Side-chain replacements in a minibinder against endoribonuclease YbeY

The target is endoribonuclease YbeY from Gammaproteobacteria.

Target sequence: MITDFEDVTGICPIASDQVISWVELLFASEIEEALELVIRVVDANESQELNKTFRGKDYPTNVLSFPADIQLPEGPTILGDIAICLPVVKREADEQSKRFDQHFAHMVVHGCLHLMGYDHEDMHDADQMEAKEIGILENLGYPNPYLSQEQKDT

Starting binder sequence: VKELREYAKGDAVRIVFLSKTGKERGLSPANAAQYDALMVMYRATKAELAARGDNRNDNDGIP

This is the structural model for those sequences.
């Protein structure tokens, strides 16, 4: 598993090694072959640009996940790409009375589950994905992100 | 046609991410090779879509 973490804002307080270890723990029991994903921490303008270009929505959002299954002639299989919008995540953490690291970890886990094929288009899929998120975050040492409030739409 | 469009989108997203990294801090040799391979695959997929009558240019951020 190769995780390329890039903080283009320069001000994300979470170290790259920390994010890489979260992703490795998340995928540890699932994947043994060479896979690659990218996590890019972006500002609101870039989040909005990506959201508009690839999702047709002209506003920034907390996390964008782009599943892929790209087989290159050489190198790892590209699992997908994730963009995390730092100002949105910071604002949401403040609004929800969460520590930043807690909310950021939730965004990483949420994005990674989307790359694995989870979704939340209906109530049953959302419940399944949230249960998986809760279990993973607990293993990382974080509380259930859904207990603090009912704000679960992302 | 639909599967080819989704495949091209996956290529396009990674191409856009690599382009941004290249502007910001340059690409490593490995990332530059990945970019070149993806551009070839993306353009081949778009050409196959056009041959099948799908000529949409869906603003995927690739010139």
């Amino acid at each position: 598993m190769i995780t390329d973490f890039e903080d283009v804002t320069g001000i994300c307080p979470i170290a790259s090694d920390q994010v890489i270890s979260w992703v490795e723990l998340l995928f540890a029991s699932e994947i043994e072959e060479a896979l690659e994903l990218v996590i890019r921490v972006v500002d609101a303008n870039e989040s909005q640009e990506l959201n508009k270009t690839f999702r047709g929505k002209d506003y920034p959002t907390n996390v964008l996940s782009f599943p892929a299954d790209i087989q290159l002639p050489e190198g790892p299989t590209i699992l997908g790409d994730i963009a995390i919008c730092l100002p949105v995540v910071k604002r949401e953490a403040d609004e929800q009375s969460k520590r930043f690291d807690q909310h950021f970890a939730h965004m990483v886990v949420h994005g990674c589950l989307h790359l694995m094929g989870y979704d939340h288009e209906d109530m049953h899929d959302a419940d399944q994905m949230e249960a998986k998120e809760i279990g993973i975050l607990e293993n990382l040492g974080y509380p259930n992100p859904y207990l603090s409030q009912e704000q679960k739409d992302t | 046609v639909k599967e080819l469009r989704e495949y091209a989108k996956g290529d396009a997203v990674r191409i856009v991410f690599l382009s941004k990294t290249g502007k910001e801090r340059g690409l490593s040799p490995a990332n530059a090779a990945q970019y070149d391979a993806l551009m070839v695959m993306y353009r081949a997929t778009k050409a196959e879509l056009a041959a099948r009558g799908d000529n949409r240019n869906d603003n995927d951020g690739i010139p």

All structures and binding outcomes here are computed predictions, not measurements.

Problem. The template, meaning the best design so far, is at first the starting binder. Would p.Lys20Ile + p.Leu38Val be a step backward for it?

Solution. Yes, predicted binding worsens sharply. Lys20, on the binder's first helix, forms salt bridges with target Glu46 and Glu49, while Leu38, on its second, rests against target Ile70, Leu72 and Ile78. The candidate has no reliably modelled placement. Either lost charge or shorter hydrophobic reach could be responsible, and neither replacement is kept.

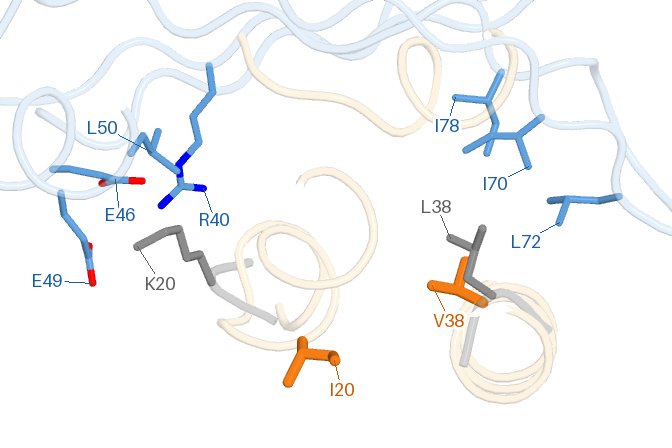
Replacements p.Lys20Ile + p.Leu38Val overlaid on the template's pose, with old side chains gray, new ones orange and target residues, including Glu46, Glu49 and Leu72, blue. Only one of the repeated predictions is pictured each time, with dashes for its possible hydrogen bonds; the discussion ignores those that don't recur across predictions.

Problem. Is the p.Arg14Lys candidate predicted to be the better binder here?

Solution. No, predicted far worse. The template's first-helix Arg14 pairs with target Glu36 and Asp81 and hydrogen-bonds to the target backbone at Gly80. Lysine keeps the charge, yet no convincing complex emerges, suggesting that this site needs arginine's branched tip and its several hydrogen-bond donors.

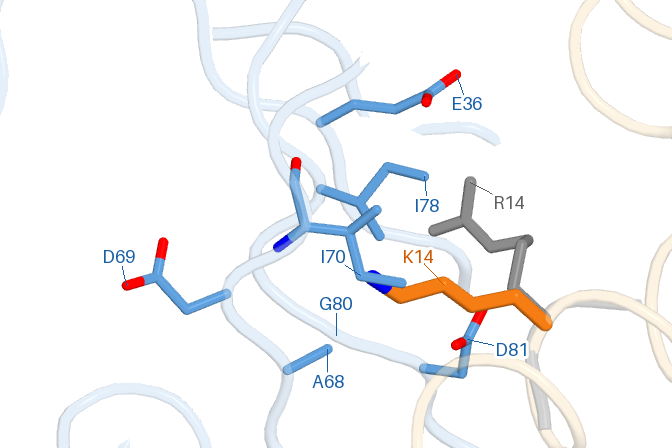
Replacement p.Arg14Lys overlaid on the template's pose, with target Glu36, Gly80 and Asp81.

Problem. Is p.Glu24Asp likely to be harmful to binding?

Solution. Yes, likely very harmful. Glu24, on the binder's first helix, makes a salt bridge with target Arg40 despite lying near the target's like-charged Glu6 and Glu46. Aspartate leaves the binder's position uncertain. Being one carbon shorter, it may reach the arginine poorly while still feeling the repulsion.

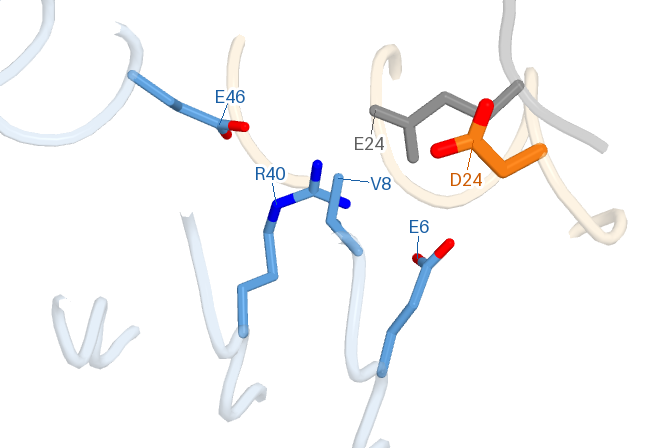
Replacement p.Glu24Asp with target Glu6, Arg40 and Glu46.

Problem. Would p.Arg25Asn be a step backward for this binder?

Solution. Yes, modelled binding is much worse. The template's first-helix Arg25 lies against target Glu6 and forms a salt bridge with it. Short, neutral asparagine probably cannot reproduce that contact, and the candidate finds no dependable fit.

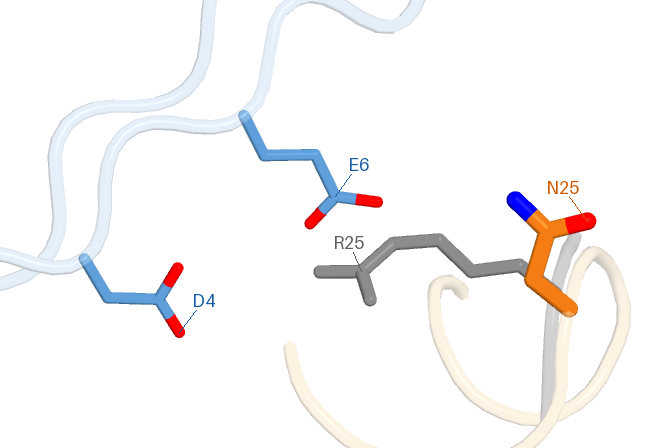
Replacement p.Arg25Asn overlaid on the template's pose, with target Asp4 and Glu6.

Problem. Is the p.Phe17Asp candidate predicted to bind better than the template?

Solution. No, predicted far worse, with no trustworthy complex. Phe17, on the binder's first helix, nestles among target Val38, Arg40, Leu50, Phe66, Asp81 and Ile82. Aspartate would presumably leave this largely hydrophobic site underfilled and bring a negative charge near target Asp81.

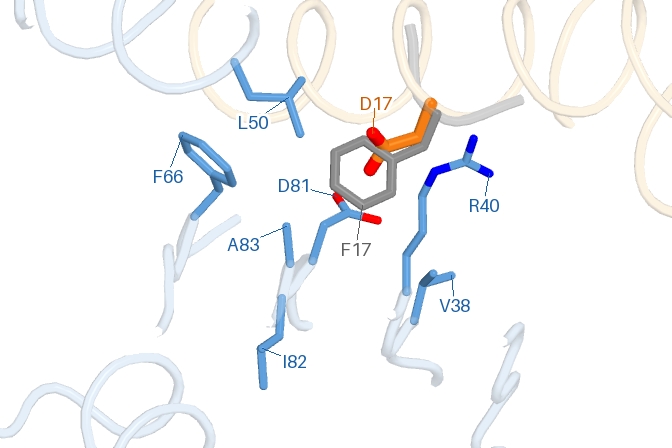
Replacement p.Phe17Asp overlaid on the template's pose, with target Val38, Leu50, Phe66 and Asp81.

Problem. Is p.Glu24His likely to harm binding?

Solution. Yes, severe harm is predicted, and the binder cannot be placed with assurance. Histidine is mostly uncharged at neutral pH, so any relief from the nearby target acids apparently fails to repay losing the salt bridge to target Arg40.

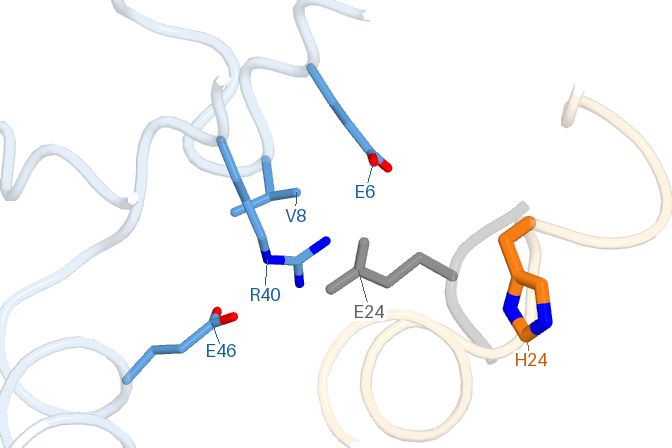
Replacement p.Glu24His overlaid on the template's pose, with target Glu6, Arg40 and Glu46.

Problem. Would p.Arg14Met set this binder back?

Solution. Yes, predicted binding falls steeply, leaving no clear bound arrangement. Methionine might mimic the way binder Arg14 leans on target Val38 and Ile78, but it cannot pair with target Glu36 and Asp81. Together with the lysine result, this suggests that neither packing nor charge alone suffices.

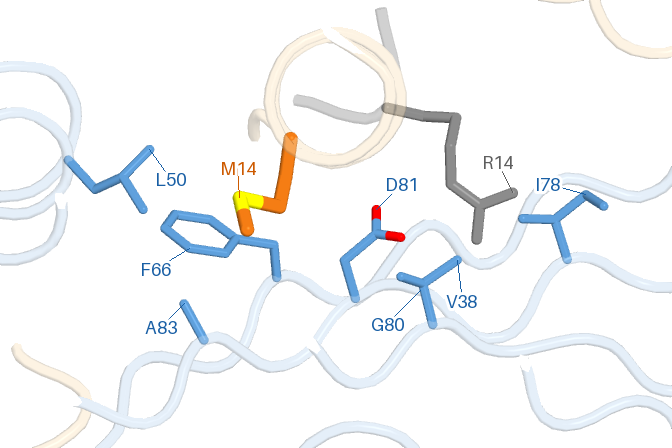
Replacement p.Arg14Met with target Val38, Ile78 and Asp81.

Problem. Is the p.Val16Leu candidate predicted to be the better binder?

Solution. No, predicted comparable. Both side chains meet target Phe54 from the binder's first helix, so there seems to be room for a slightly larger hydrophobic residue. Elsewhere, target Glu46 loses both its salt bridge with binder Lys20 and its unfavorable closeness to binder Glu24, changes that may offset each other. The template keeps Val16.

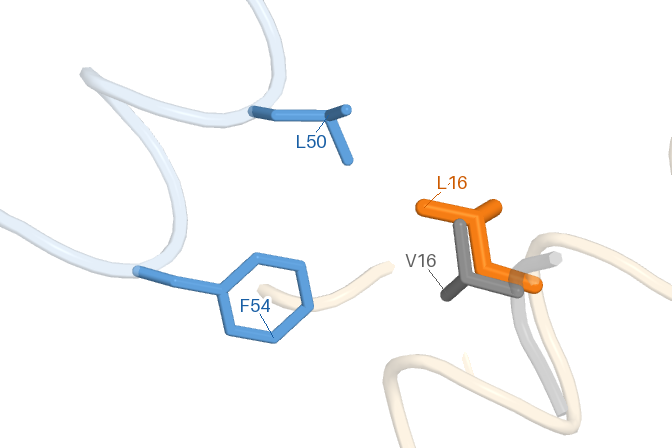
Replacement p.Val16Leu with target Leu50 and Phe54.

Problem. Is p.Glu24Leu + p.Gln34Asn likely to be harmful to binding?

Solution. Yes, likely very harmful, with no credible placement. Leucine cannot keep the salt bridge to target Arg40. The template's second-helix Gln34 hydrogen-bonds to target Glu36 and touches target Leu72 and Ile78, which the shorter asparagine may struggle to reach. The two effects cannot be separated.

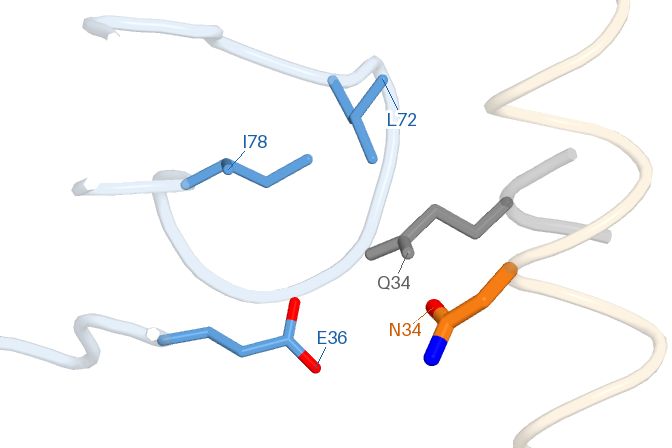
Replacement p.Gln34Asn overlaid on the template's pose, with target Glu36, Leu72 and Ile78.

Problem. Would p.Glu24Tyr be a step backward?

Solution. Yes, computed binding worsens greatly, and the complex is poorly defined. An aromatic ring can stack against arginine, but here that seems no substitute for glutamate's charge pairing with target Arg40.

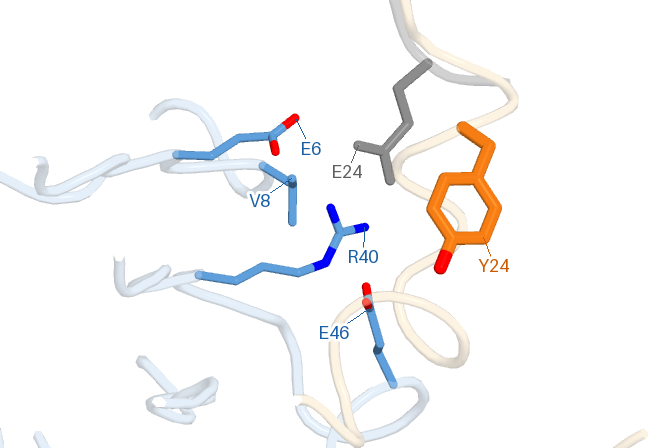
Replacement p.Glu24Tyr overlaid on the template's pose, with target Glu6, Val8 and Arg40.

Problem. Is the p.Glu24Trp + p.Asp60His candidate predicted to bind better?

Solution. No, predicted far worse, without a reliable fit. Asp60, in a binder loop, only grazes target Thr53 and Phe54 in the template. Losing the salt bridge from binder Glu24 to target Arg40 would match the earlier results, although a contribution from the loop replacement cannot be excluded.

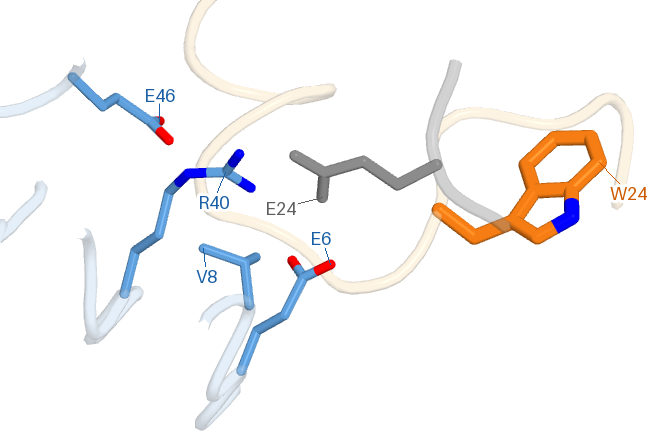
Replacement p.Glu24Trp overlaid on the template's pose, with target Glu6, Arg40 and Glu46.

Problem. Is p.Leu38Ser likely to hurt binding?

Solution. Yes, a large loss is expected, and the binder's placement becomes doubtful. Small, polar serine probably cannot cover the target's hydrophobic patch of Ile70, Leu72 and Ile78 as leucine does. The starting binder remains the template.

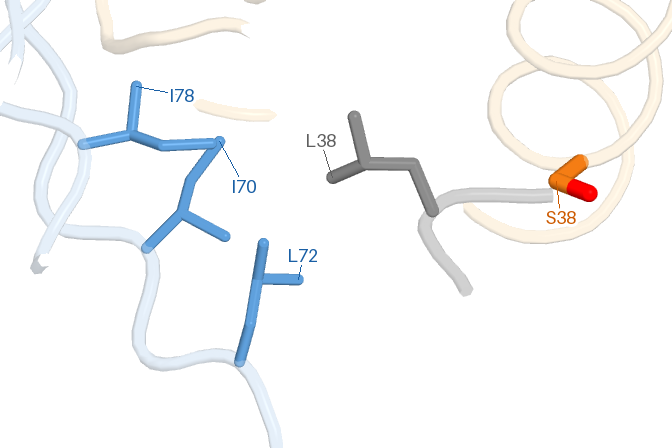
Replacement p.Leu38Ser overlaid on the template's pose, with target Ile70, Leu72 and Ile78.

Problem. Would p.Gly10Lys + p.Thr21Lys be a step backward for this binder?

Solution. No, a large predicted step forward. On the binder's first helix, Gly10 scarcely reaches target Ile70, whereas Lys10 rests on target Ala68. Binder position 21 trades a hydrogen bond to target Glu6 for a salt bridge with target Asp4. Added packing, a steadier helix without glycine and positive charge beside an acidic strand may all help, but neither replacement is tested alone. Both enter the template.

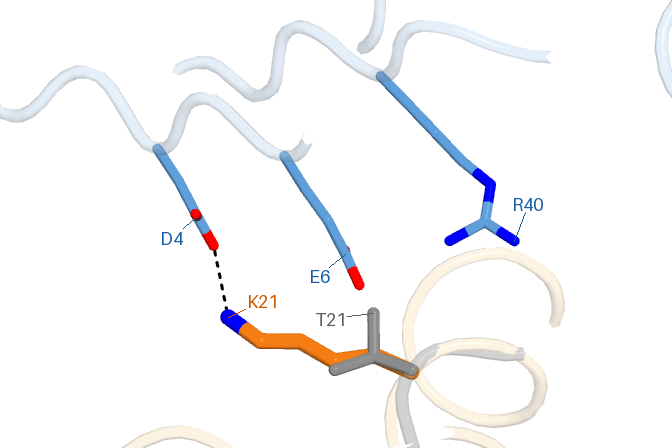
Replacement p.Thr21Lys with target Asp4, Glu6 and Arg40.

Problem. Is the p.Met41Lys candidate predicted to bind better than this template?

Solution. Yes, predicted better. Met41, on the binder's second helix, sits against target Leu72, which lysine only brushes. That leucine now meets binder Ala37 and loses binder Gln34. These shifts do not clearly explain the gain, though positive charge may suit this acidic target. Lys41 is carried forward.

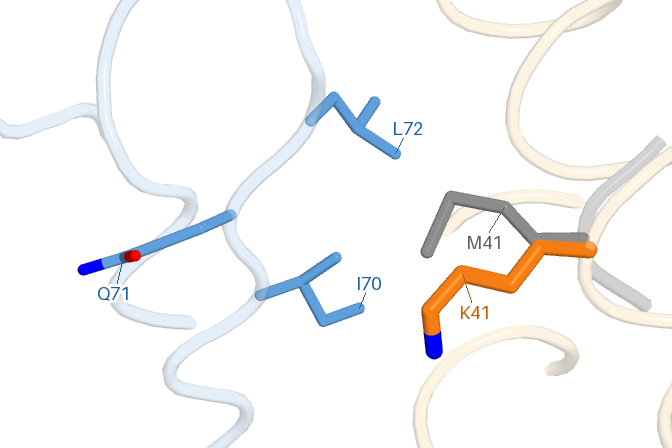
Replacement p.Met41Lys with target Ile70, Gln71 and Leu72.

Problem. Is p.Asp11Leu likely to be harmful to binding?

Solution. No, likely beneficial. Asp11, on the binder's first helix, hardly contacts target Ile70, while leucine settles against it. A hydrophobic partner plausibly suits that loop residue better than an acid does. Binder Lys41 also comes to rest on target Leu72, and Leu11 joins the template.

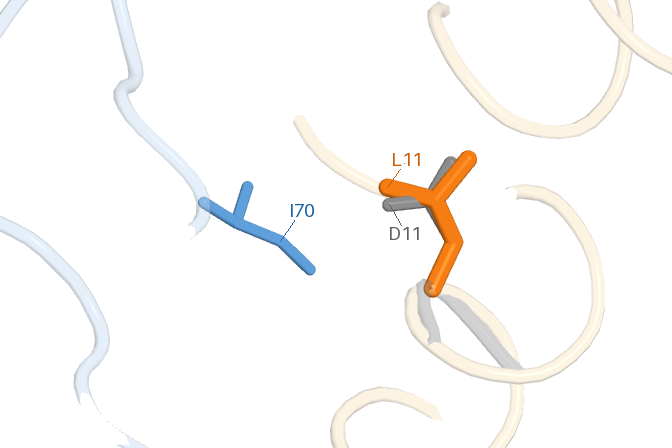
Replacement p.Asp11Leu with target Ile70.

Problem. Would p.Phe17His + p.Leu38Tyr set the binder back?

Solution. Yes, predicted binding is far poorer, with no well-defined complex. Histidine offers a smaller, more polar ring to target Val38, Leu50 and Phe66, and tyrosine may be too bulky for leucine's place against target Ile70, Leu72 and Ile78. Either could account for the loss, and neither is kept.

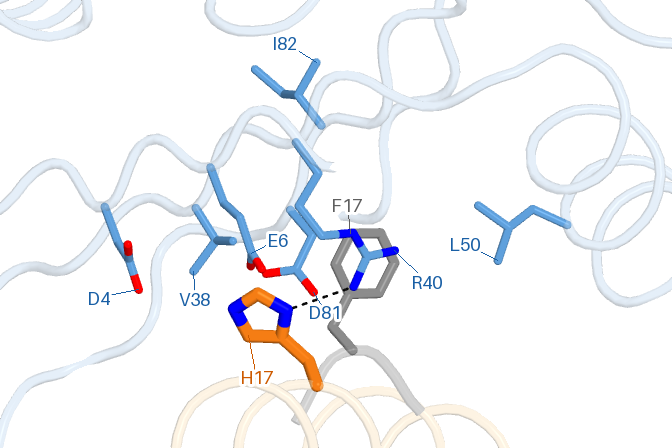
Replacement p.Phe17His with target Val38, Arg40, Leu50 and Asp81.

Problem. Is the p.Val13Ala candidate predicted to be the better binder here?

Solution. No, predicted worse. The template's first-helix Val13 contacts target Phe54, Phe66 and Asp81, and alanine keeps only the aromatic partners. Binder Phe17 also exchanges target Val38 for Ile82. Valine's bulk may both fill the site and support the neighboring ring, and Val13 stays.

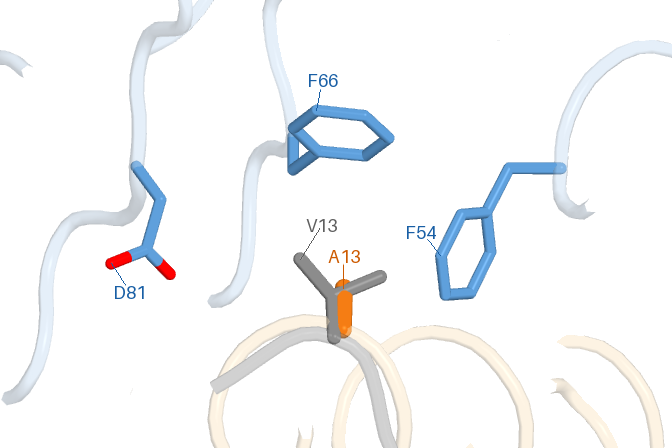
Replacement p.Val13Ala with target Phe54, Phe66 and Asp81.

The best design overall carries p.Gly10Lys + p.Asp11Leu + p.Thr21Lys + p.Met41Lys. It is predicted to bind far better than the starting binder, with a confidently modelled interface.

Final binder sequence: VKELREYAKKLAVRIVFLSKKGKERGLSPANAAQYDALMVKYRATKAELAARGDNRNDNDGIP

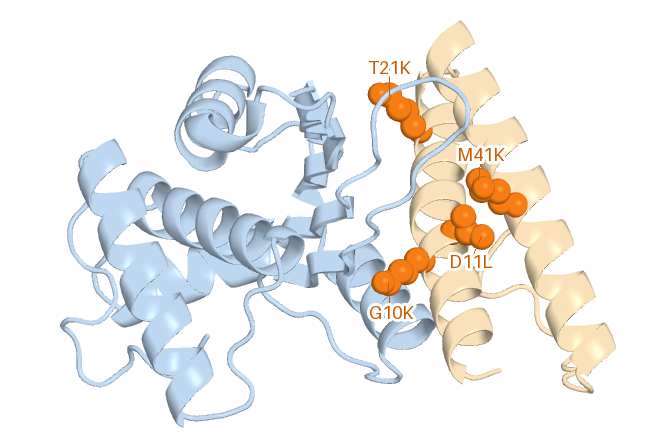
The whole final complex, with the target pale blue, the binder pale orange and side chains that differ from the start as orange spheres.

Against YbeY, the predictions favor a hydrophobic center on the binder's first helix. Binder Phe17 fills the site around target Val38, Leu50 and Phe66, beside binder Val13, and either valine or leucine at position 16 covers target Phe54. Binder Leu11, Ala37 and Leu38 extend the nonpolar contact to the target's loop residues Ile70, Leu72 and Ile78.

Around that center, they favor long, charged binder side chains: Arg14 for target Glu36 and Asp81, Glu24 for target Arg40, Arg25 beside target Glu6, and lysine over methionine at position 41. The binder's Lys10, Lys20, Lys21 and Gln34 also belong to the favored interface, though they are tested only in paired replacements. The predictions argue against shrinking binder Val13, putting small polar residues in place of Phe17 or Leu38, and shortening or neutralizing Arg14, Glu24 or Arg25. At positions 14 and 24, even keeping the charge is not enough.